# Editing a helical minibinder against an Eikenella transposase

The target is a transposase from Eikenella, or possibly one domain of it. Nothing here is measured in a laboratory: all structures and effects on binding are computational predictions.

Target sequence: MIDSDKELIHNQKLLQTISGVGKTTAAWLLSVLVDIDKFENSKKLISYLGLSPVIKDSGTSVRQAKISKMGDKKVRKALYYPARAACLRSKLWRPWFEQKIKQGKHPKQVYILMMCKIVKYAYAVIKTGQPFDENRHKPA

Starting binder: DDRDEREERIFKFLQRIFRELKKEYRKLGRKDNDFRGEYLKAMIDQFKEIFEEFEKRREKRRRERRR

The two are predicted to dock like this:
């Protein structure tokens, strides 16, 4: 009750430690992560948000990407700028982005990959309570 | 219930961020056509949709309490 704003501000600051994630994107991510406990791992969350275009884990019907509360289009619209900013301006991600372009990927394809990374790291920092660690998450 | 209270807290928090976002967008003016302006506009639109959905749920709860 009374601790609500302090907790949200703390979590917003945790999310902001992720390269490319600013104050507003962090707030949006909090709205997505309010029910984080229903997701066993970040891969399930990414699938739920419709960011993994081809995941058929068991050969059953493609599950539920279209059933996400936020919708694929809304999620990509919200993450487009932070993903692009991370790719173009982050010292951590720019070399990774340039390598993907060199491999023949279009920038929009790489931005979608970066959206997945942002969601993965958002899940991790909220679950662990630890800030994003650039040295642990260096691109290979 | 506890879920309704979490939603109210998130909603009030997002409203505060939204007010700041609108002020920042207004300061950019029409002549700043950089992607920061595109970002702020996209986030404004996203928050408006979130608030509309939240208001629908809020009205549903009020009706249920009056019954």
């Amino acid at each position: 009750m009374i601790d609500s704003d302090k907790e949200l501000i703390h979590n917003q600051k945790l999310l902001q430690t992720i390269s490319g994630v600013g104050k507003t994107t962090a707030a949006w991510l909090l709205s997505v992560l309010v029910d984080i406990d229903k997701f066993e791992n970040s891969k399930k969350l990414i699938s739920y948000l419709g960011l993994s275009p081809v995941i058929k884990d068991s050969g059953t019907s493609v599950r539920q990407a279209k059933i996400s509360k936020m919708g694929d289009k809304k999620v990509r619209k919200a993450l487009y700028y932070p993903a692009r900013a991370a790719c173009l301006r982050s010292k951590l991600w720019r070399p990774w982005f340039e390598q993907k372009i060199k491999q023949g990927k279009h920038p929009k394809q790489v931005y979608i990959l970066m959206m997945c990374k942002i969601v993965k790291y958002a899940y991790a920092v909220i679950k662990t309570g630890q800030p994003f660690d650039e040295n642990r998450h260096k691109p290979a | 219930d506890d879920r309704d209270e979490r939603e109210e807290r998130i909603f009030k928090f997002l409203q505060r961020i939204f007010r700041e976002l609108k002020k920042e967008y207004r300061k950019l003016g029409r002549k700043d056509n950089d992607f920061r302006g595109e970002y702020l506009k996209a986030m404004i639109d996203q928050f408006k949709e979130i608030f509309e959905e939240f208001e629908k749920r809020r009205e549903k709860r009020r009706r249920e309490r009056r019954r």

The 67-residue binder lays two helices against a largely helical surface. On helix 1, I10, F13, L14 and I17 cover a patch including target L8, A27, L30 and S31. On helix 2, F35 and Y39 meet target Y81, M43 rests against target T24, W28 and A78, and E49 pairs with target K74.

Each trial edits the parent sequence, meaning the best design so far, and is compared with it. Residues belong to the binder unless marked as the target's.

## Trial 1: F35D

F35, on helix 2, lies against target Y81 and R84. From what the model says, F35D likely has no effect on binding. The aspartate forms a salt bridge with target R84, which may make up for the lost ring packing. The parent sequence stays.

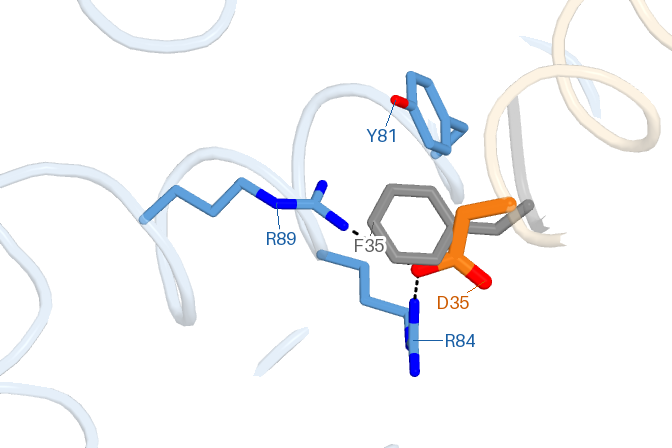
F35D beside target Y81, R84 and R89, with the old side chain gray, the new one orange and target residues blue. Throughout, dashed lines are the polar contacts of just the one model drawn; the discussion ignores those that don't recur across predictions.

## Trial 2: D45E

D45, on helix 2, has no lasting contact with the target. The D45E variant is predicted to keep the affinity of the parent sequence. The longer acid finds no steady partner either, and although I10 leaves target S31, the edit appears to matter little. It is not kept.

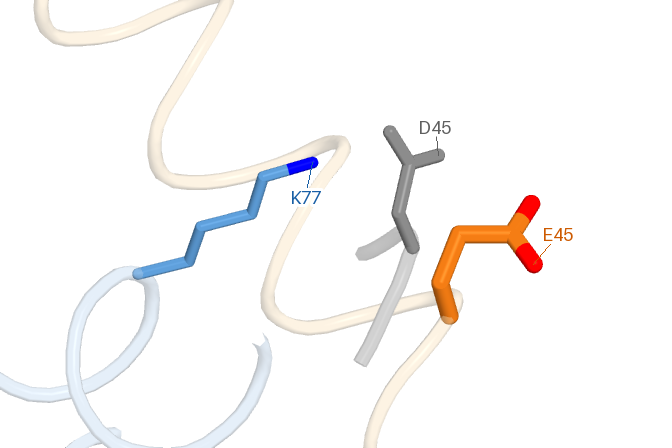
D45E with target K77.

## Trial 3: R36Y and E49D

On helix 2, R36 only grazes target Y81, while E49 forms a salt bridge with target K74. In the model, it seems that the double variant binds more strongly than the parent sequence.

Y36 packs against target Y81, and D49 preserves the salt bridge with a shorter side chain. Added aromatic contact is a plausible reason, but neither edit is tested alone. Both enter the parent sequence.

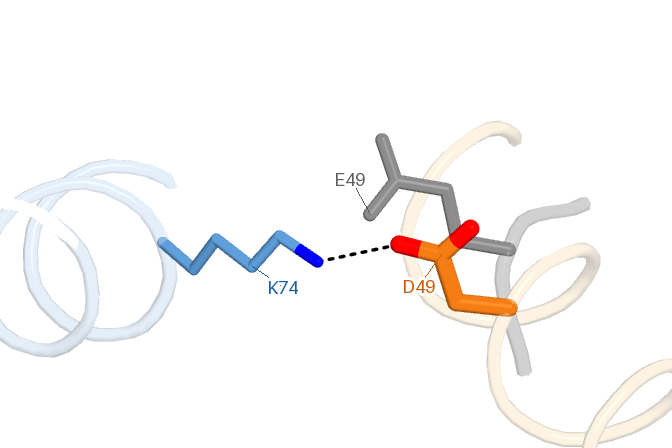
E49D with target K74.

## Trial 4: R6H and M43Q

R6, on helix 1, touches target V34 and pairs with target D35. M43 nestles among target T24, T25, W28 and A78. Checked in silico, the pair looks like a large downgrade.

No reliable bound structure emerges. A polar amide may suit methionine's greasy niche poorly, though losing the arginine's salt bridge could also contribute. Both edits are discarded.

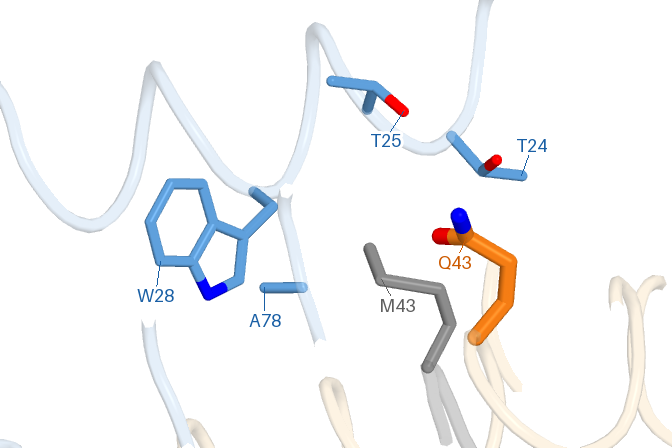
M43Q among target T24, T25, W28 and A78.

## Trial 5: I50E

I50, on helix 2, just brushes target W28 and S31. From what the model says, I50E likely diminishes binding sharply, and the binder can no longer be placed with confidence. Such light contacts do not explain so large a loss. Perhaps a negative charge is costly to shield from water here. The edit is dropped.

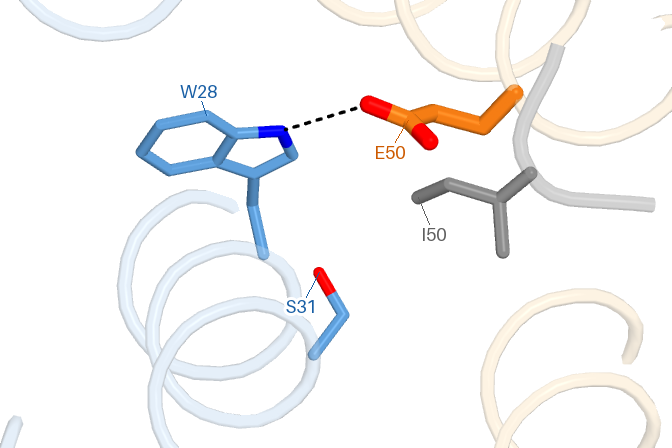
I50E with target W28 and S31.

## Trial 6: R6K and Y39A

R6 contacts target V34 and D35, while Y39 hydrogen-bonds to target T25 and lies against target Y81 and P82. This variant is expected to lose a great deal of affinity.

Its bound position is uncertain. Lysine retains the positive charge, whereas alanine removes both ring and hydroxyl, making Y39A the likelier cause without proving it. Neither edit is kept.

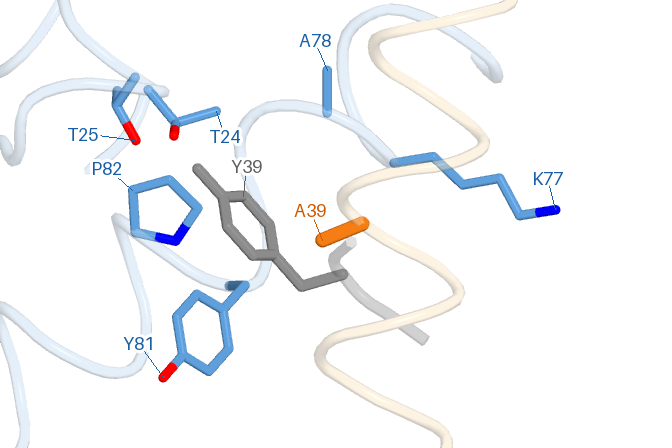
Y39A among target T24, T25, K77, A78, Y81 and P82.

## Trial 7: R9M and M43N

R9, on helix 1, forms a salt bridge and a backbone hydrogen bond with target D3. M43 fills its niche beside target W28. It seems from the prediction that this variant binds far less strongly than the parent sequence.

The model offers no trustworthy complex. Both amides tried at position 43 accompany large losses, suggesting a need for a nonpolar side chain, though each comes with the loss of an arginine. The parent sequence stays.

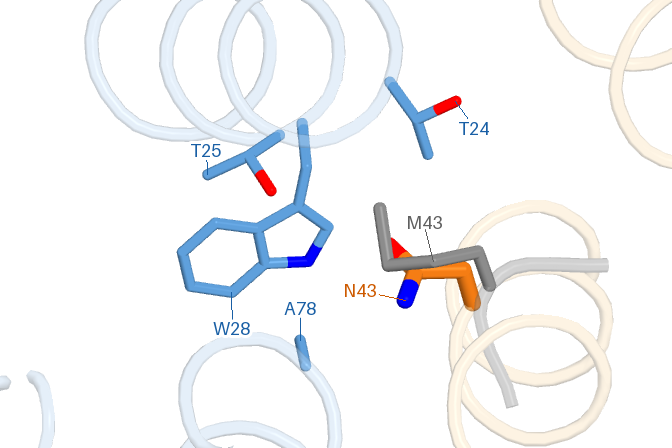
M43N among target T24, T25, W28 and A78.

## Trial 8: F35D and Y39M

F35 covers target Y80, Y81 and R84, and Y39 joins ring packing to a hydrogen bond with target T25. Checked in silico, these edits look like a downgrade.

The new aspartate pairs with target R84. M39 still touches target Y81 and P82 but lacks the hydrogen bond, and helix 1 sheds some packing. Since F35D alone is neutral in the starting design, suspicion falls on Y39M. Both are set aside.

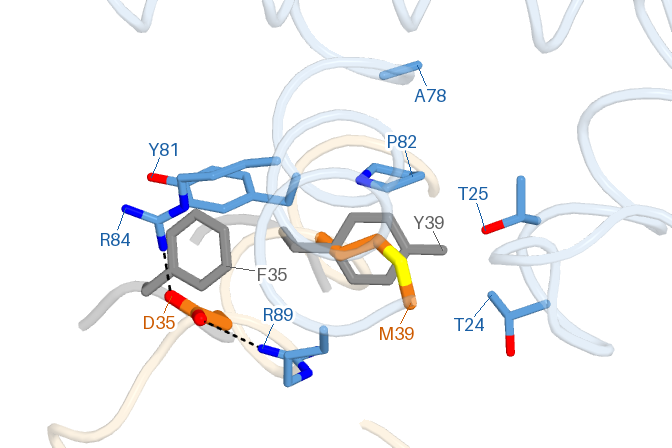
Y39M and F35D with target T24, T25, A78, Y81, P82, R84 and R89.

## Trial 9: F35I

F35 again starts against target Y80, Y81 and R84. From what the model says, F35I likely enhances binding.

Isoleucine keeps the same partners, while A42 gains contact with target A78 and Q46 with target W28. The smaller nonpolar side chain may let helix 2 settle more snugly. F35I joins the parent sequence.

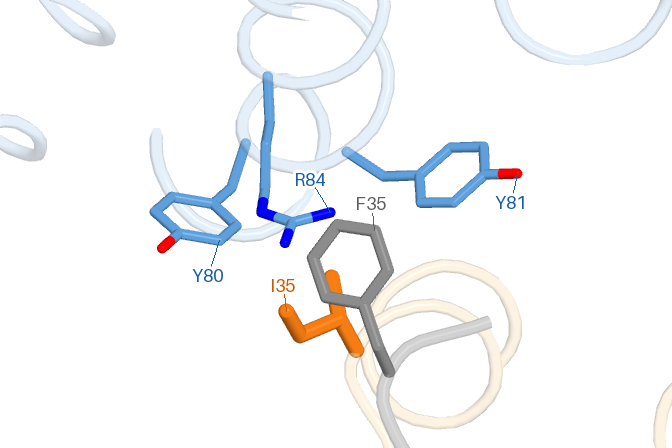
F35I with target Y80, Y81 and R84.

## Trial 10: Y39H and D49L

Y39 hydrogen-bonds to target T25 through both its side chain and its backbone, and D49 pairs with target K74. The double variant is predicted to lose affinity.

H39 retains the packing on target Y81 and P82 and the side-chain bond, but its backbone partner switches to target A78. L49 cannot form a salt bridge and merely skims target M70 and K74. Either change could be responsible, and neither is kept.

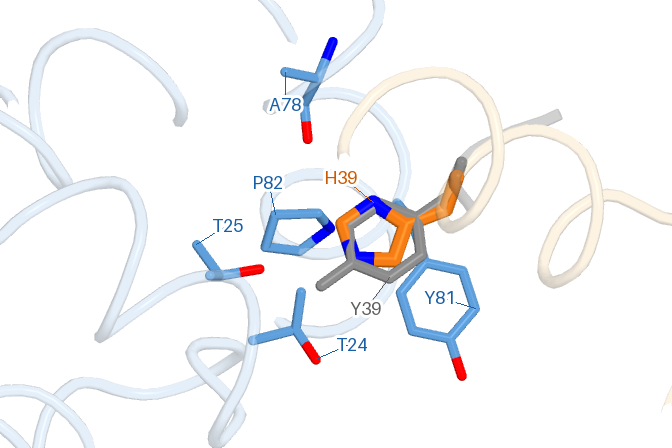
Y39H among target T24, T25, A78, Y81 and P82.

## Trial 11: I35D

I35 rests against target Y80, Y81 and R84. As modelled, the I35D variant seems to bind less strongly than the parent sequence.

Aspartate touches target Y81 and pairs with target R84, but contact with target Y80 is lost and A42 leaves target A78. The salt bridge that matches phenylalanine apparently falls short of isoleucine's fit in this background. I35 stays.

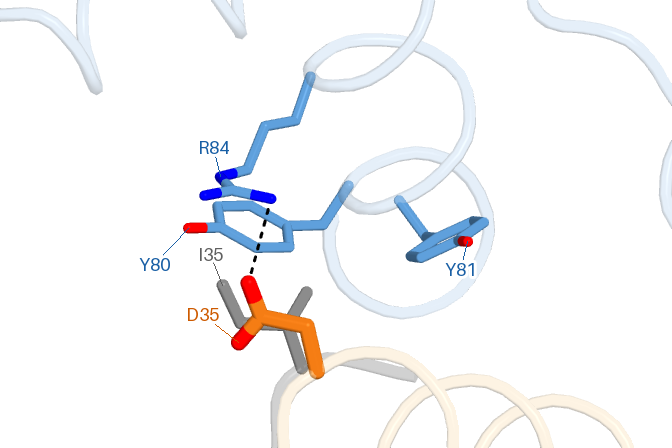
I35D with target Y80, Y81 and R84.

## Trial 12: Q46E and F47Y

These helix 2 neighbors both lie against target W28, and Q46 also hydrogen-bonds to it. Checked in silico, the pair looks like a step down in binding.

E46 keeps those contacts, and Y47 adds a hydrogen bond to the backbone of target T24. However, M43 loses target T24 and T25, and Y39 loses its backbone bond to target T25. The added polar groups may disturb neighboring interactions worth more than the new bond. Both edits are dropped.

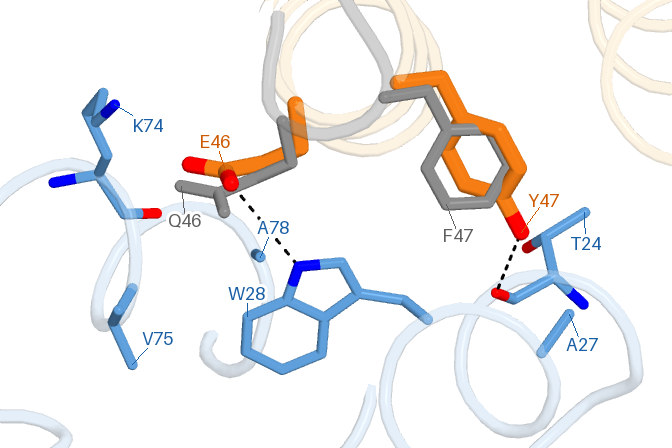
Q46E and F47Y with target T24, A27, W28, K74, V75 and A78.

## Trial 13: I10M and I35D

I10, on helix 1, touches target L8 and V34, while I35 covers target Y80, Y81 and R84. From what the model says, the combination likely leaves binding unchanged.

M10 and F13 both gain contact with target L30, and the aspartate pairs with target R84. Because I35D alone is a predicted loss in this same parent sequence, methionine's extra packing may be compensating. Neither edit is carried forward.

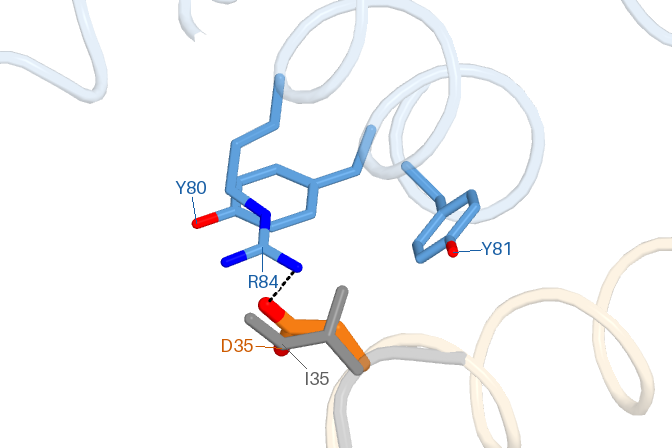
I35D beside target Y80, Y81 and R84.

## Trial 14: F13L

F13, on helix 1, sits against target L8 and Q12. The F13L variant is expected to lose affinity.

Leucine keeps both partners, but nearby packing shifts: L14 leaves target S31 and I17 leaves target A27, while other contacts form. The larger ring may help seat the whole helix. F13 stays.

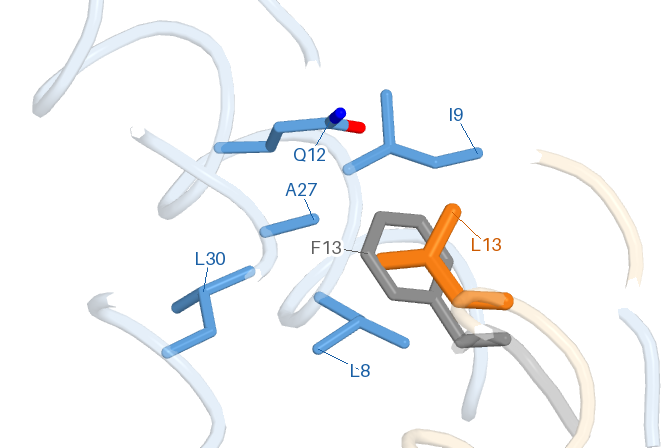
F13L among target L8, I9, Q12, A27 and L30.

## Trial 15: A42G

A42, on helix 2, tucks against target K77 and A78. In the prediction, the A42G variant seems to bind much less strongly than the parent sequence.

Glycine makes no steady contact, I35 loses target Y80 and R84, and M43 loses target T25. Removing the methyl group probably leaves a gap, and glycine's flexibility may also loosen the helix. The edit is discarded.

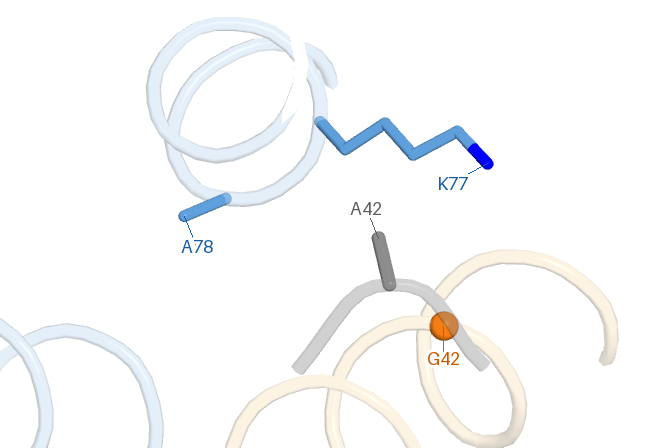
A42G with target K77 and A78.

## Trial 16: F47S

F47 packs against target W28. Checked in silico, F47S looks like a severe downgrade, with no dependable bound structure. A small polar side chain probably cannot replace the broad nonpolar surface that phenylalanine offers the tryptophan. F47 stays.

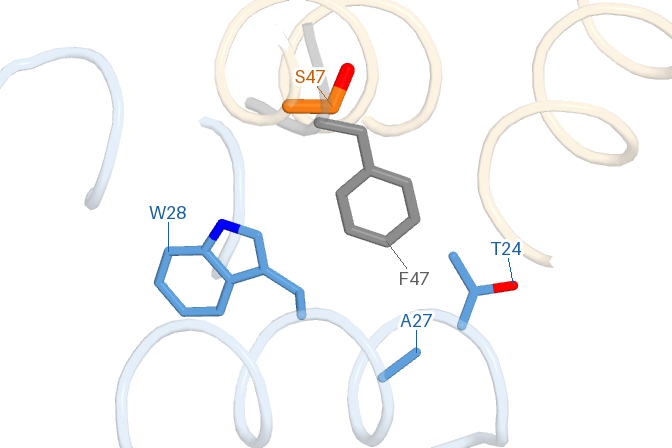
F47S with target T24, A27 and W28.

## Trial 17: Q46L and I50R

Q46 touches and hydrogen-bonds to target W28, while I50 has only glancing contact with target W28 and S31. From what the model says, this pair likely enhances binding.

L46 gives up the hydrogen bond but packs among target W28, K74, V75 and A78. R50 stretches along target W28, S31 and V32, hydrogen-bonding to the serine's side chain and backbone. Leucine appears to suit a nonpolar hollow, while arginine, unlike the glutamate tried earlier, combines a long packing surface with hydrogen-bond donors. Their shares cannot be separated, and both enter the parent sequence.

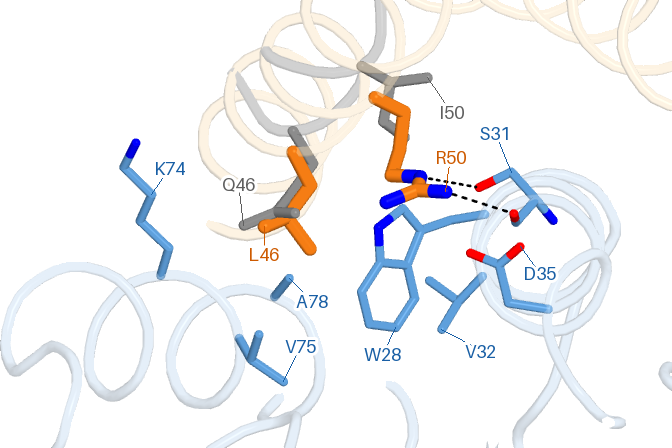
Q46L and I50R with target W28, S31, V32, D35, K74, V75 and A78.

## Trial 18: I35D

In the updated parent sequence, I35 still covers target Y80, Y81 and R84. The I35D variant is predicted to keep about the same affinity.

Aspartate again touches target Y81 and pairs with target R84. This time A42 keeps its contacts, so L46 and R50 may steady the helix enough to tolerate the swap. The edit is not kept.

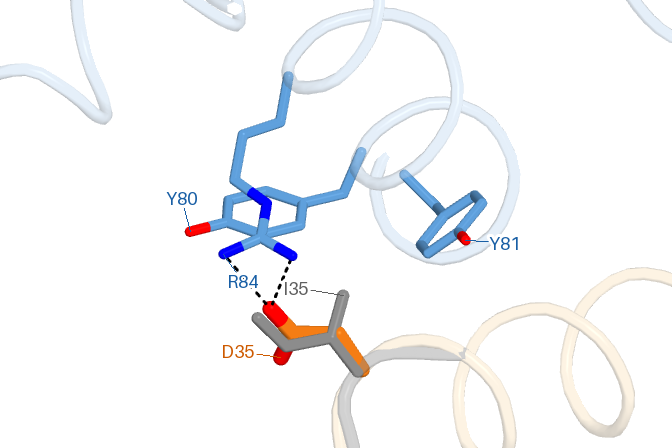
I35D next to target Y80, Y81 and R84.

## Trial 19: L14V and I35D

L14, on helix 1, lies against target A27 and S31, and I35 against target Y80, Y81 and R84. It seems, in the model, that this variant binds less strongly than the parent sequence.

The aspartate behaves as before, but V14 scarcely reaches target S31, and R50 loses its packing on target W28 and its bond to the serine's side chain. Since I35D alone is neutral here, the shorter valine is the likely cause. Both edits are dropped.

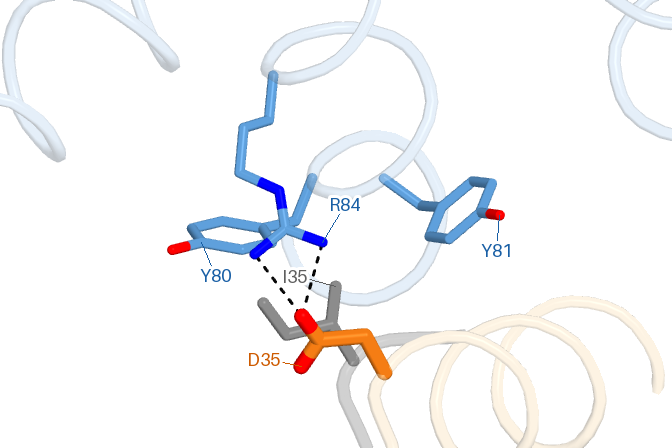
I35D shown with target Y80, Y81 and R84.

## The final design

The best design comes from trial 17 and carries F35I, R36Y, Q46L, E49D and I50R. It is predicted to bind far better than the starting design, with a confidently modelled interface.

Final binder: DDRDEREERIFKFLQRIFRELKKEYRKLGRKDNDIYGEYLKAMIDLFKDRFEEFEKRREKRRRERRR

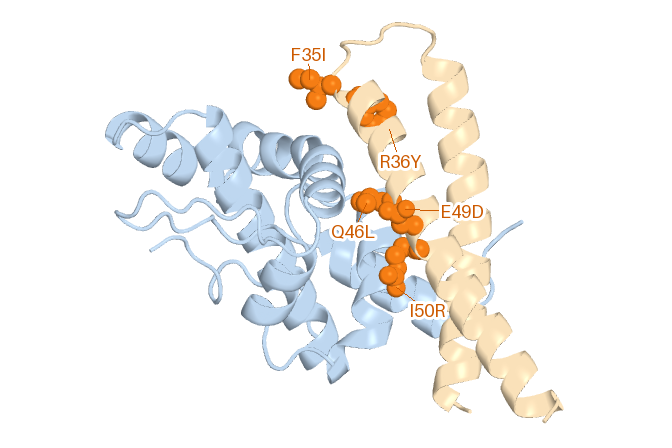
The final complex, with the target pale blue, the binder pale orange and side chains that differ from the start as orange spheres.

## What this target wants from a binder

The predictions favor close nonpolar packing around target W28 and A78: alanine at 42, methionine at 43, leucine at 46 and phenylalanine at 47. On helix 1, they favor the bulk of F13 and the reach of L14, with I10 and I17 alongside.

Around target Y81, they favor isoleucine at 35, where aspartate at best breaks even, and tyrosine at 39, whose ring packs while its hydroxyl reaches target T25. The favored design also has Y36 against target Y81, an acid at 49 facing target K74, and R50 bonding to target S31, though none of these is tested alone.

The clearest things to avoid are glycine at 42, serine at 47 and glutamate at 50, along with shortening 13 or 14. Amides at 43 and replacements for Y39 also look unfavorable, on evidence from paired edits. Overall, the predictions favor polar bonds that add to snug packing over those that displace it.